User: What surface does this nanobody cover on its target, a 4'-phosphopantetheinyl transferase family protein from Kocuria?

Target sequence: CEGLRAAAVARAGDVAGLGIDAEPHLPLPEEVVELTLTPPERRRLAKLHRAAPGVAWGRVVFSLKESVYKLWYPLRHEWLGFEEVDTMVLPDGAFTVELPRPLSAAGARVTTVRGRWTVTAGRVLTATVLEEP

Starting nanobody: EVQLVESGGGLVQPGGSLRLSCAASGRISRILELGWFRQAPGKGRELVASIRVLSDNTYYPDSVEGRFTISRDNAKRMVYLQMNSLRAEDTAVYYCAAKEPGDTRNSPTYWGQGTQVTVSS

Co-folded model of the target and the binder:
């Protein structure tokens, strides 16, 4: 993110995967929306926009997808397209993402990842973690 | 349609460096993921570097991290792979690849023709 540097750390025994992202709190251009958000996601975000128009919801979804990819890549070593996941964002700062293929964590198959989003100081911040049992 | 053309391969000694180039042409505005794969004889294709176009975040497997760097020049529509500290096991055909949205597979949508890199004494 412009002018912001961030890192996340965790103990190796506590976390199987981790992803963070920071974005400017600005609306996504429409052409980026069309490339990065699925039609069901856009319909769900229209409802959130009506309830809280001060949040750039498209940017929140873009950021959380980048966070999920940062968690995904070290575990799968493959590309994950923006259109391949299904996201649900809640106004309380939570999100979930349904994955097209499972991740393994301590022998369990994981198809849903969870995370948090927030807007602070003109930025969108997102984070997701896959915990060790 | 998108066309990808690689260049820059060749023979190099262990410890040497090469820079691969990939020229992209056609309708590239929808490409969100770019990368380099390699295929050693008798092996499958392995992703060795990628960049997410909208964020410019780059990703590498452990086998090449610290040695390979992907970059791009949007004005020239070029993607590069800088390969340093080359080893014999890096010998392979290297492919430039791209993926556009709407493809539900995790495989690239477009591939270049490949360029041979040989690391030998």
């Amino acid at each position: 993110c412009e002018g912001l540097r961030a890192a996340a750390v965790a103990r190796a025994g506590d976390v199987a995967g981790l992803g963070i992202d920071a974005e400017p709190h600005l609306p996504l251009p429409e052409e980026v929306v069309e490339l990065t958000l699925t039609p069901p996601e856009r319909r769900r975000l229209a409802k959130l926009h009506r309830a809280a128009p001060g949040v750039a919801w498209g940017r929140v979804v873009f950021s959380l997808k980048e966070s999920v990819y940062k968690l995904w890549y070290p575990l799968r070593h493959e590309w994950l397209g923006f259109e391949e996941v299904d996201t649900m964002v809640l106004p309380d700062g939570a999100f979930t993402v349904e994955l097209p293929r499972p991740l393994s964590a301590a022998g369990a198959r994981v198809t849903t990842v969870r995370g948090r989003w927030t807007v602070t100081a003109g930025r969108v911040l997102t984070a997701t973690v896959l915990e060790e049992p | 349609e998108v066309q990808l053309v690689e260049s820059g391969g060749g023979l190099v000694q262990p410890g040497g460096s090469l820079r691969l180039s990939c020229a992209a042409s056609g309708r590239i505005s929808r490409i969100l993921e770019l990368g380099w794969f390699r295929q050693a004889p008798g092996k499958g294709r392995e992703l060795v570097a990628s960049i997410r176009v909208l964020s410019d975040n780059t990703y590498y497997p452990d086998s090449v991290e610290g040695r390979f760097t992907i970059s791009r020049d949007n004005a020239k529509r070029m993607v590069y792979l800088q390969m340093n500290s080359l080893r014999a096991e890096d010998t392979a055909v290297y492919y430039c690849a791209a993926k556009e949205p709407g493809d539900t597979r995790n495989s690239p949508t477009y591939w270049g023709q490949g360029t041979q890199v040989t690391v030998s004494s």

Reply: It covers a helical surface and an adjoining loop. The target's helices present Leu35, Phe62, Tyr69, Tyr73 and Phe82 among charged residues such as Glu66, Lys70 and Glu83, while the loop carries Glu78, Trp79 and Leu80. Numbering runs sequentially along each chain, without an antibody scheme. All structures and binding effects here are computed predictions, not experimental measurements.

User: With the starting design as the reference, is Y59Q in CDR2 a neutral change for binding?

Reply: No, it is predicted to be detrimental. The binder's Tyr59 lies against the target's Tyr69, Lys70 and Tyr73. Glutamine keeps the tyrosine contacts but loses Lys70, perhaps for lack of a broad ring. Elsewhere, binder Ser50 gains a hydrogen bond to target Tyr69, and binder Pro101 leaves target Leu35.

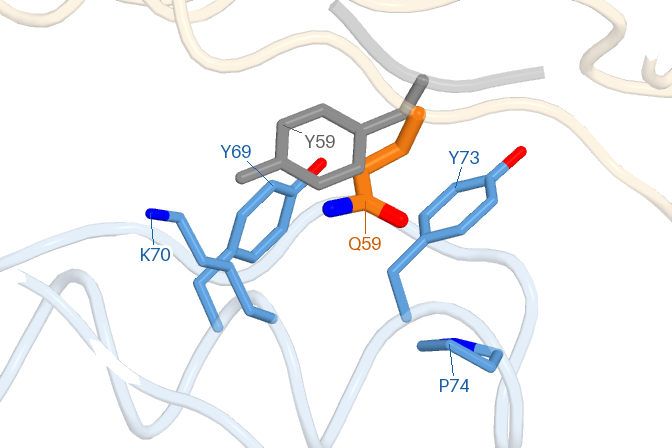
Y59Q beside target Tyr69, Lys70 and Tyr73, with the old side chain in gray, the new in orange and target residues in blue. Throughout, dashed lines are the polar contacts of just the one model drawn; the text follows the consensus of the predictions, so the two can differ.

User: Suppose someone swaps in R52N/K99Y, in CDR2 and CDR3. Would that be an upgrade?

Reply: No, a large predicted downgrade. The binder's Arg52 forms a salt bridge with target Glu66, hydrogen-bonds to the Leu80 backbone and rests against Tyr69 and Phe82. Binder Lys99 pairs with target Glu83 and touches Trp79. The variant has no reliable pose. Losing both positive charges opposite acidic residues is a plausible cause, though the mutations cannot be separated.

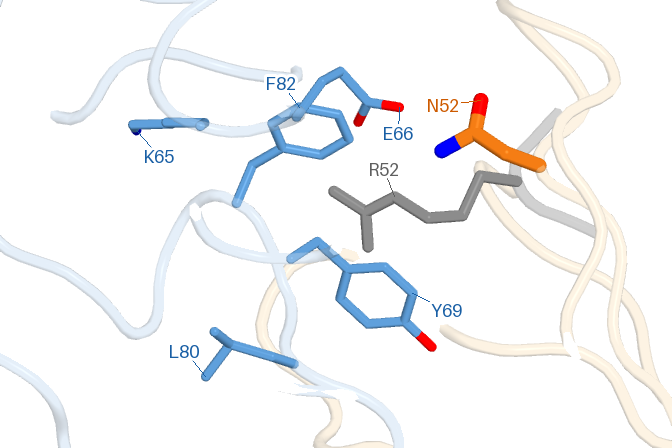
R52N, with the variant laid onto the reference pose, near target Glu66, Tyr69, Leu80 and Phe82.

User: Does the R52G/N106I variant bind less well than the reference?

Reply: Yes, far less well in the prediction. Glycine removes the binder's Arg52 side chain altogether, and isoleucine cannot replace the hydrogen bond from Asn106, in CDR3, to target Glu78. Again no dependable pose emerges, and either mutation could contribute.

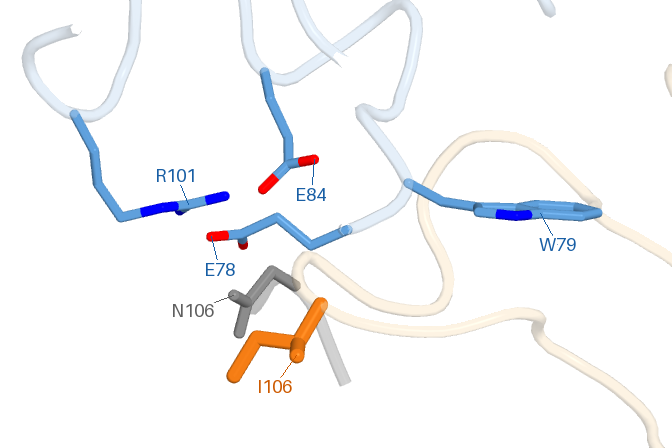
N106I near target Glu78, Trp79 and Arg101.

User: Is G35R, in CDR1, a weaker or stronger partner for the target?

Reply: Much weaker, the prediction suggests. The binder's Gly35 only grazes target Trp79. Arginine contacts that ring and hydrogen-bonds to target Tyr69, as binder Glu33 now does too, but binder Phe37, Leu47 and Ser50 all lose Trp79. Glycine probably leaves room for the tryptophan to settle against the nanobody.

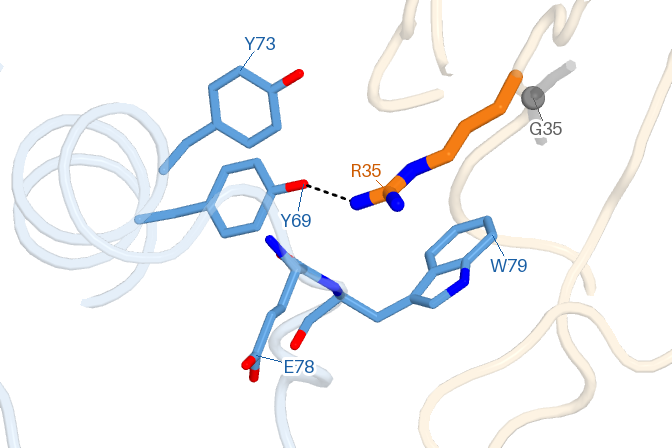
G35R beside target Tyr69 and Trp79.

User: Does K99G/P101D, in CDR3, make the association less stable?

Reply: Yes, it is predicted to become less stable. Glycine gives up binder Lys99's salt bridge to target Glu83 and most of its contact with Trp79. Aspartate keeps binder Pro101's contact with target Leu35 but brings a negative charge close to Glu83. Lost attraction and added repulsion may both matter.

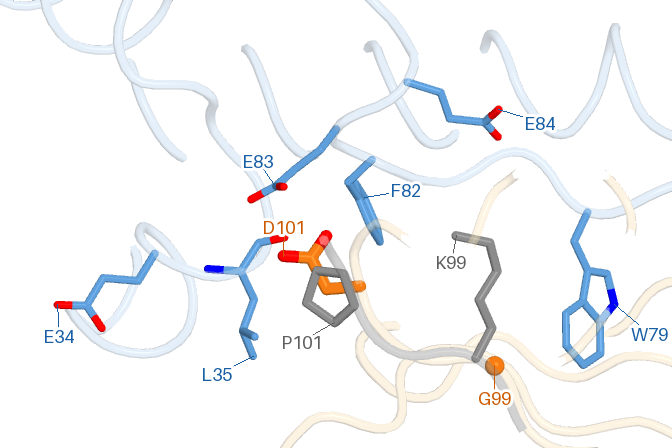
K99G/P101D near target Leu35, Trp79 and Glu83.

User: Is L54W/P108L neutral as far as binding goes?

Reply: No, it is computed to be strongly detrimental. In the binder's CDR2, tryptophan keeps Leu54's contact with target Phe62 and adds Val32, while neighboring Ser55 and Asn57 also gain contacts. In CDR3, leucine loses Pro108's contact with target Trp79, and Asn106 leaves target Arg101. The bulky ring may fit poorly, or the loop may miss proline's rigidity.

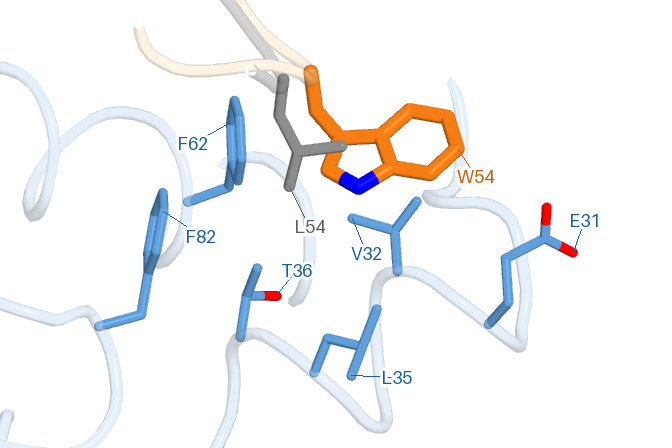
L54W beside target Val32, Leu35 and Phe62.

User: Would swapping in E33I/L34D, in CDR1, be an upgrade?

Reply: No, the model predicts a large downgrade. Binder position 33 still touches target Trp79, position 34 still skims it, and binder Leu54 and Ser55 even gain contacts, so the contacts do not explain this. Leu34 may face the nanobody's core, where a charge would be costly, but that is an inference.

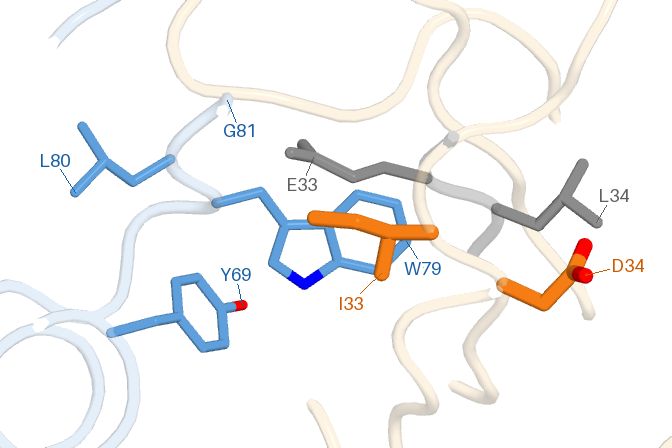
E33I/L34D near target Tyr69 and Trp79.

User: Does R52Y bind less well than the reference?

Reply: Yes, it is expected to bind far less well, with no trustworthy pose. Tyrosine offers a ring but no positive charge for target Glu66. This mutation stands alone, and together with the asparagine and glycine variants it suggests that the site needs arginine's combination of reach, charge and hydrogen bonding.

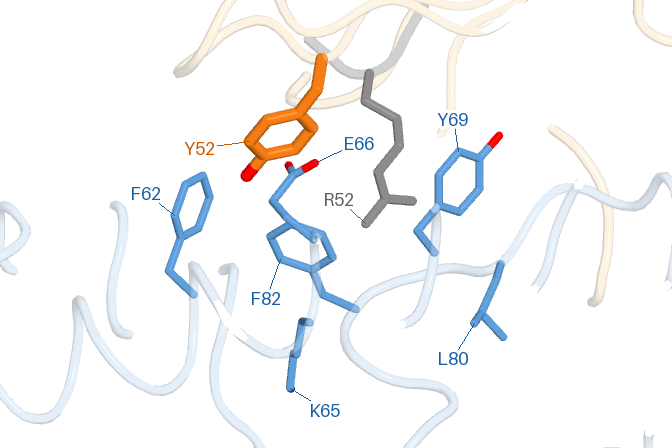
R52Y among target Glu66, Tyr69, Leu80 and Phe82.

User: Is Y59H a weaker or stronger partner?

Reply: Weaker, according to the prediction. Histidine retains binder Tyr59's contacts with target Tyr69, Lys70 and Tyr73, although binder Pro101 and Asn106 lose their contacts with target Leu35 and Arg101. Since glutamine also falls short, the larger tyrosine ring probably covers this patch better than smaller, more polar side chains.

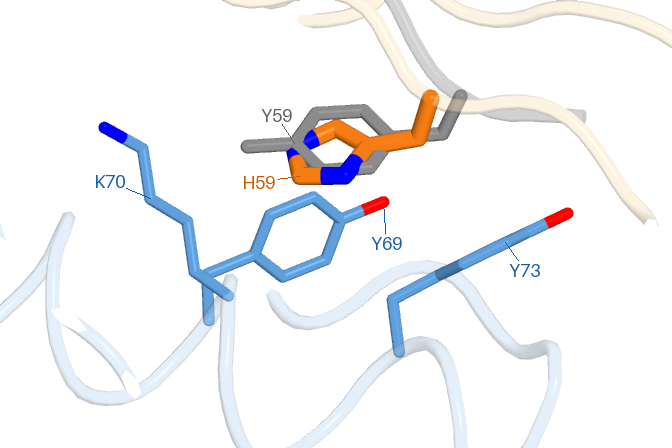
Y59H against target Tyr69, Lys70 and Tyr73.

User: Does T109Y, in CDR3, make the association less stable?

Reply: No, it is predicted to become more stable, and this variant becomes the reference. The binder's Thr109 has no lasting target contact, whereas tyrosine reaches Trp79, plausibly enclosing it with more aromatic surface. Binder Ala97 also meets Trp79, Leu47 meets target Glu78, and Ser107 hydrogen-bonds to target Glu83. In exchange, binder Pro108 leaves Trp79 and Asn106 leaves target Arg101.

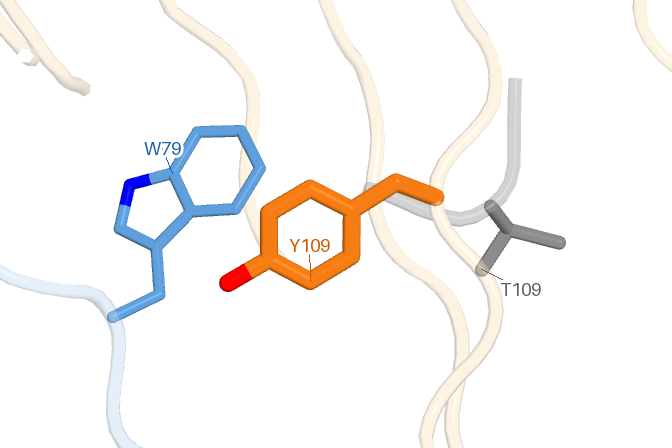
T109Y beside target Trp79.

User: With Tyr109 carried forward, is E33N a neutral change?

Reply: No, it is modelled as detrimental. Asparagine still touches target Trp79, and binder Ser50 gains a hydrogen bond to it. However, binder Lys99 loses its salt bridge to target Glu83, while binder Leu47 and Pro101 lose target Glu78 and Leu35. Glu33 may help position its neighbors, since a Trp79 contact alone is not enough here or in the isoleucine variant.

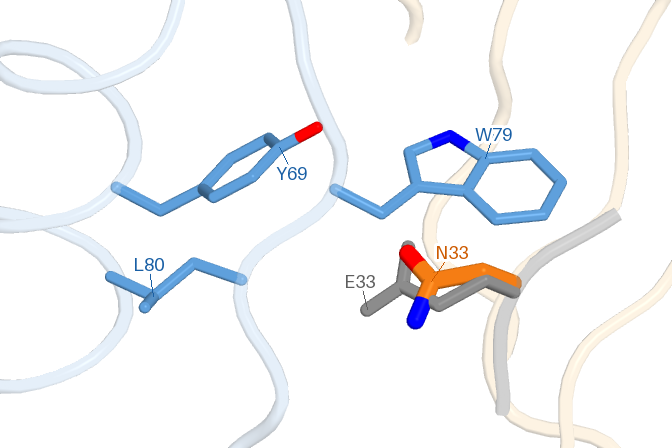
E33N near target Tyr69, Trp79 and Leu80.

User: Suppose N106T/S107P goes into CDR3. Would that be an upgrade?

Reply: No, more of a wash in the prediction, so the reference stays. Binder position 106 has no persistent contact in this reference or in the variant. Proline removes binder Ser107's hydrogen bond to target Glu83, while binder Ser50 gains one to target Trp79.

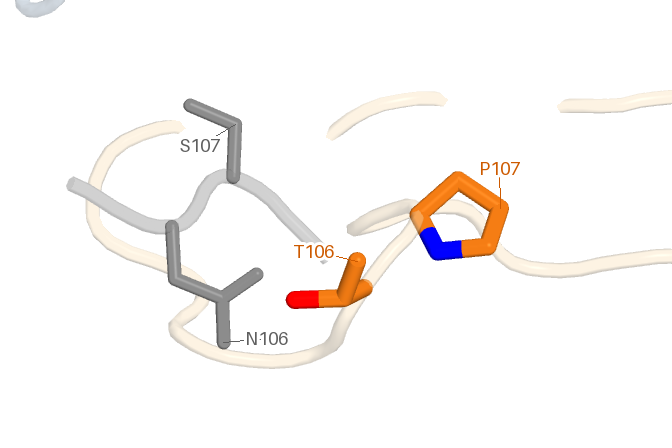
N106T/S107P, with the old binder laid onto the new pose and no target residue close enough to draw.

User: Does S107P alone bind less well than the reference?

Reply: No, about as well by prediction, and it is not kept. The hydrogen bond to target Glu83 disappears again, along with the contacts of binder Leu47 and Pro101 with target Glu78 and Leu35. That bond seems dispensable, perhaps because water can readily replace it.

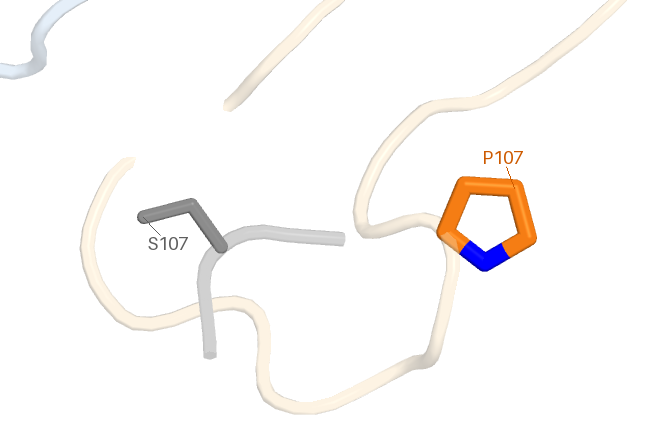
S107P, with the old binder laid onto the new pose and no target residue within drawing range.

User: Is K99Q a weaker or stronger partner?

Reply: Weaker, it appears from the model. In this reference, binder Lys99 forms salt bridges with target Glu83 and Glu84. Glutamine preserves the contact with target Trp79 but loses the charge pairing. This single mutation points to the positive charge as important, consistent with the glycine and tyrosine variants.

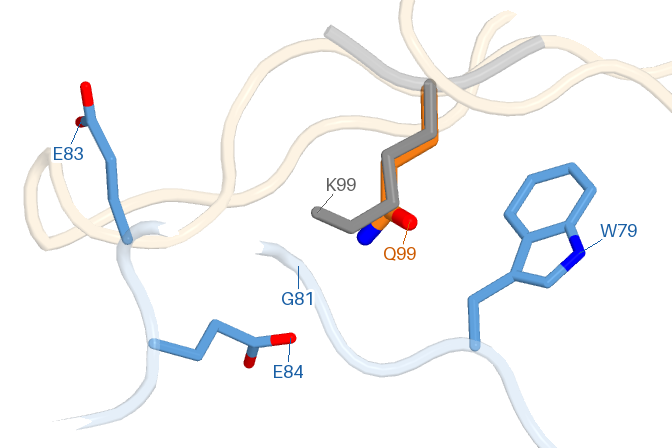
K99Q near target Trp79, Glu83 and Glu84.

User: Does L32T/E100S, in CDR1 and CDR3, make the association less stable?

Reply: No, predicted stability rises, and this becomes the reference. Threonine keeps binder Leu32's contacts with target Leu35 and Phe82. Binder Glu100 brushes target Glu83, while serine makes no regular contact. Binder Leu54 gains target Leu35 and Pro101 gains Glu83, though Ser107 and the Gly102 backbone lose their hydrogen bonds to Glu83. Relief of charge repulsion is plausible, but neither mutation can take the credit alone.

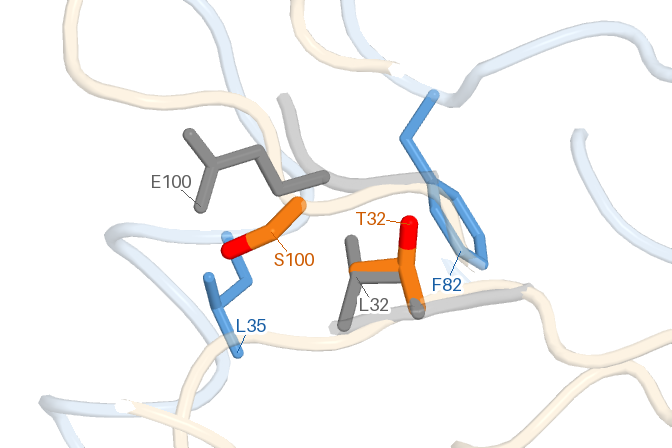
L32T/E100S with target Leu35 and Phe82.

User: On that background, is P101A/S107P neutral for binding?

Reply: Yes, roughly neutral in the prediction, so it is not carried forward. Binder Pro101 rests on target Glu83, whereas alanine touches target Leu35, which binder Thr32 now leaves. Position 107 has no stable contact before or after. This part of CDR3 seems to tolerate some rearrangement.

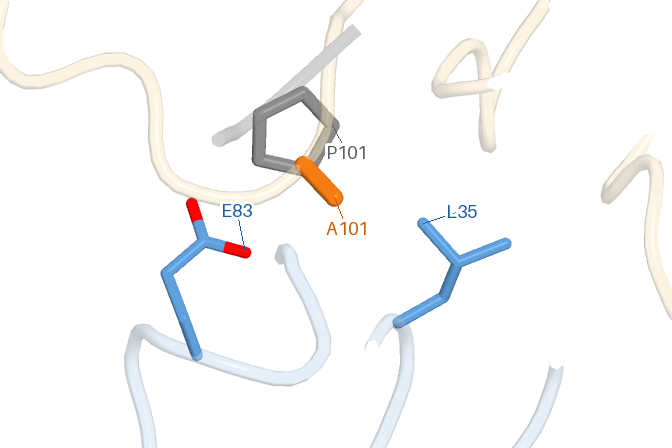
P101A near target Leu35 and Glu83.

User: Which design comes out best overall?

Reply: The one carrying L32T/E100S/T109Y. It is predicted to bind better than the starting nanobody, and its interface is modelled with confidence.

Final sequence: EVQLVESGGGLVQPGGSLRLSCAASGRISRITELGWFRQAPGKGRELVASIRVLSDNTYYPDSVEGRFTISRDNAKRMVYLQMNSLRAEDTAVYYCAAKSPGDTRNSPYYWGQGTQVTVSS

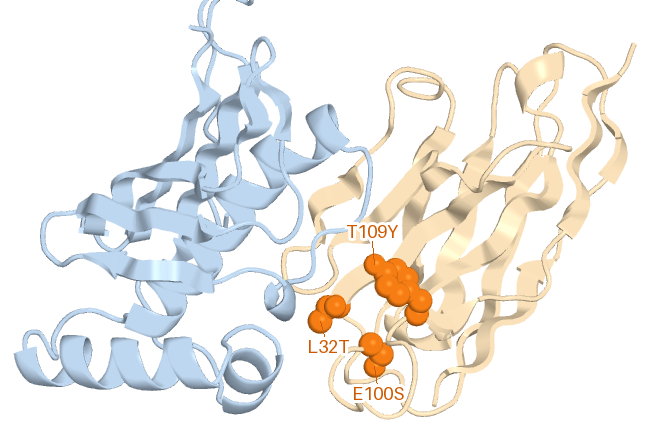
The final complex, with the target in pale blue, the binder in pale orange and side chains that differ from the start as orange spheres.

User: What does this target want from a binder?

Reply: The predictions favor enclosing target Trp79 with binder Glu33, Phe37, Leu47, Ser50, Ala97, Lys99 and an aromatic Tyr109, while Gly35 leaves it room. They also favor long, positive side chains opposite the target's acidic residues: Arg52 for Glu66 and the Leu80 backbone, and Lys99 for Glu83 and Glu84. Binder Tyr59 supplies a broad ring for target Tyr69, Lys70 and Tyr73, while binder Thr32 and Leu54 cover the hydrophobic patch around target Leu35 and Phe82. Binder position 107 is more forgiving.

They disfavor replacing binder Arg52, Lys99, Tyr59 or Glu33 with the residues tried, or crowding position 35. Less certainly, because the evidence comes from paired mutations, they argue against negative charge near target Glu83, a charge at binder position 34, and extra bulk at 54 combined with the loss of Pro108.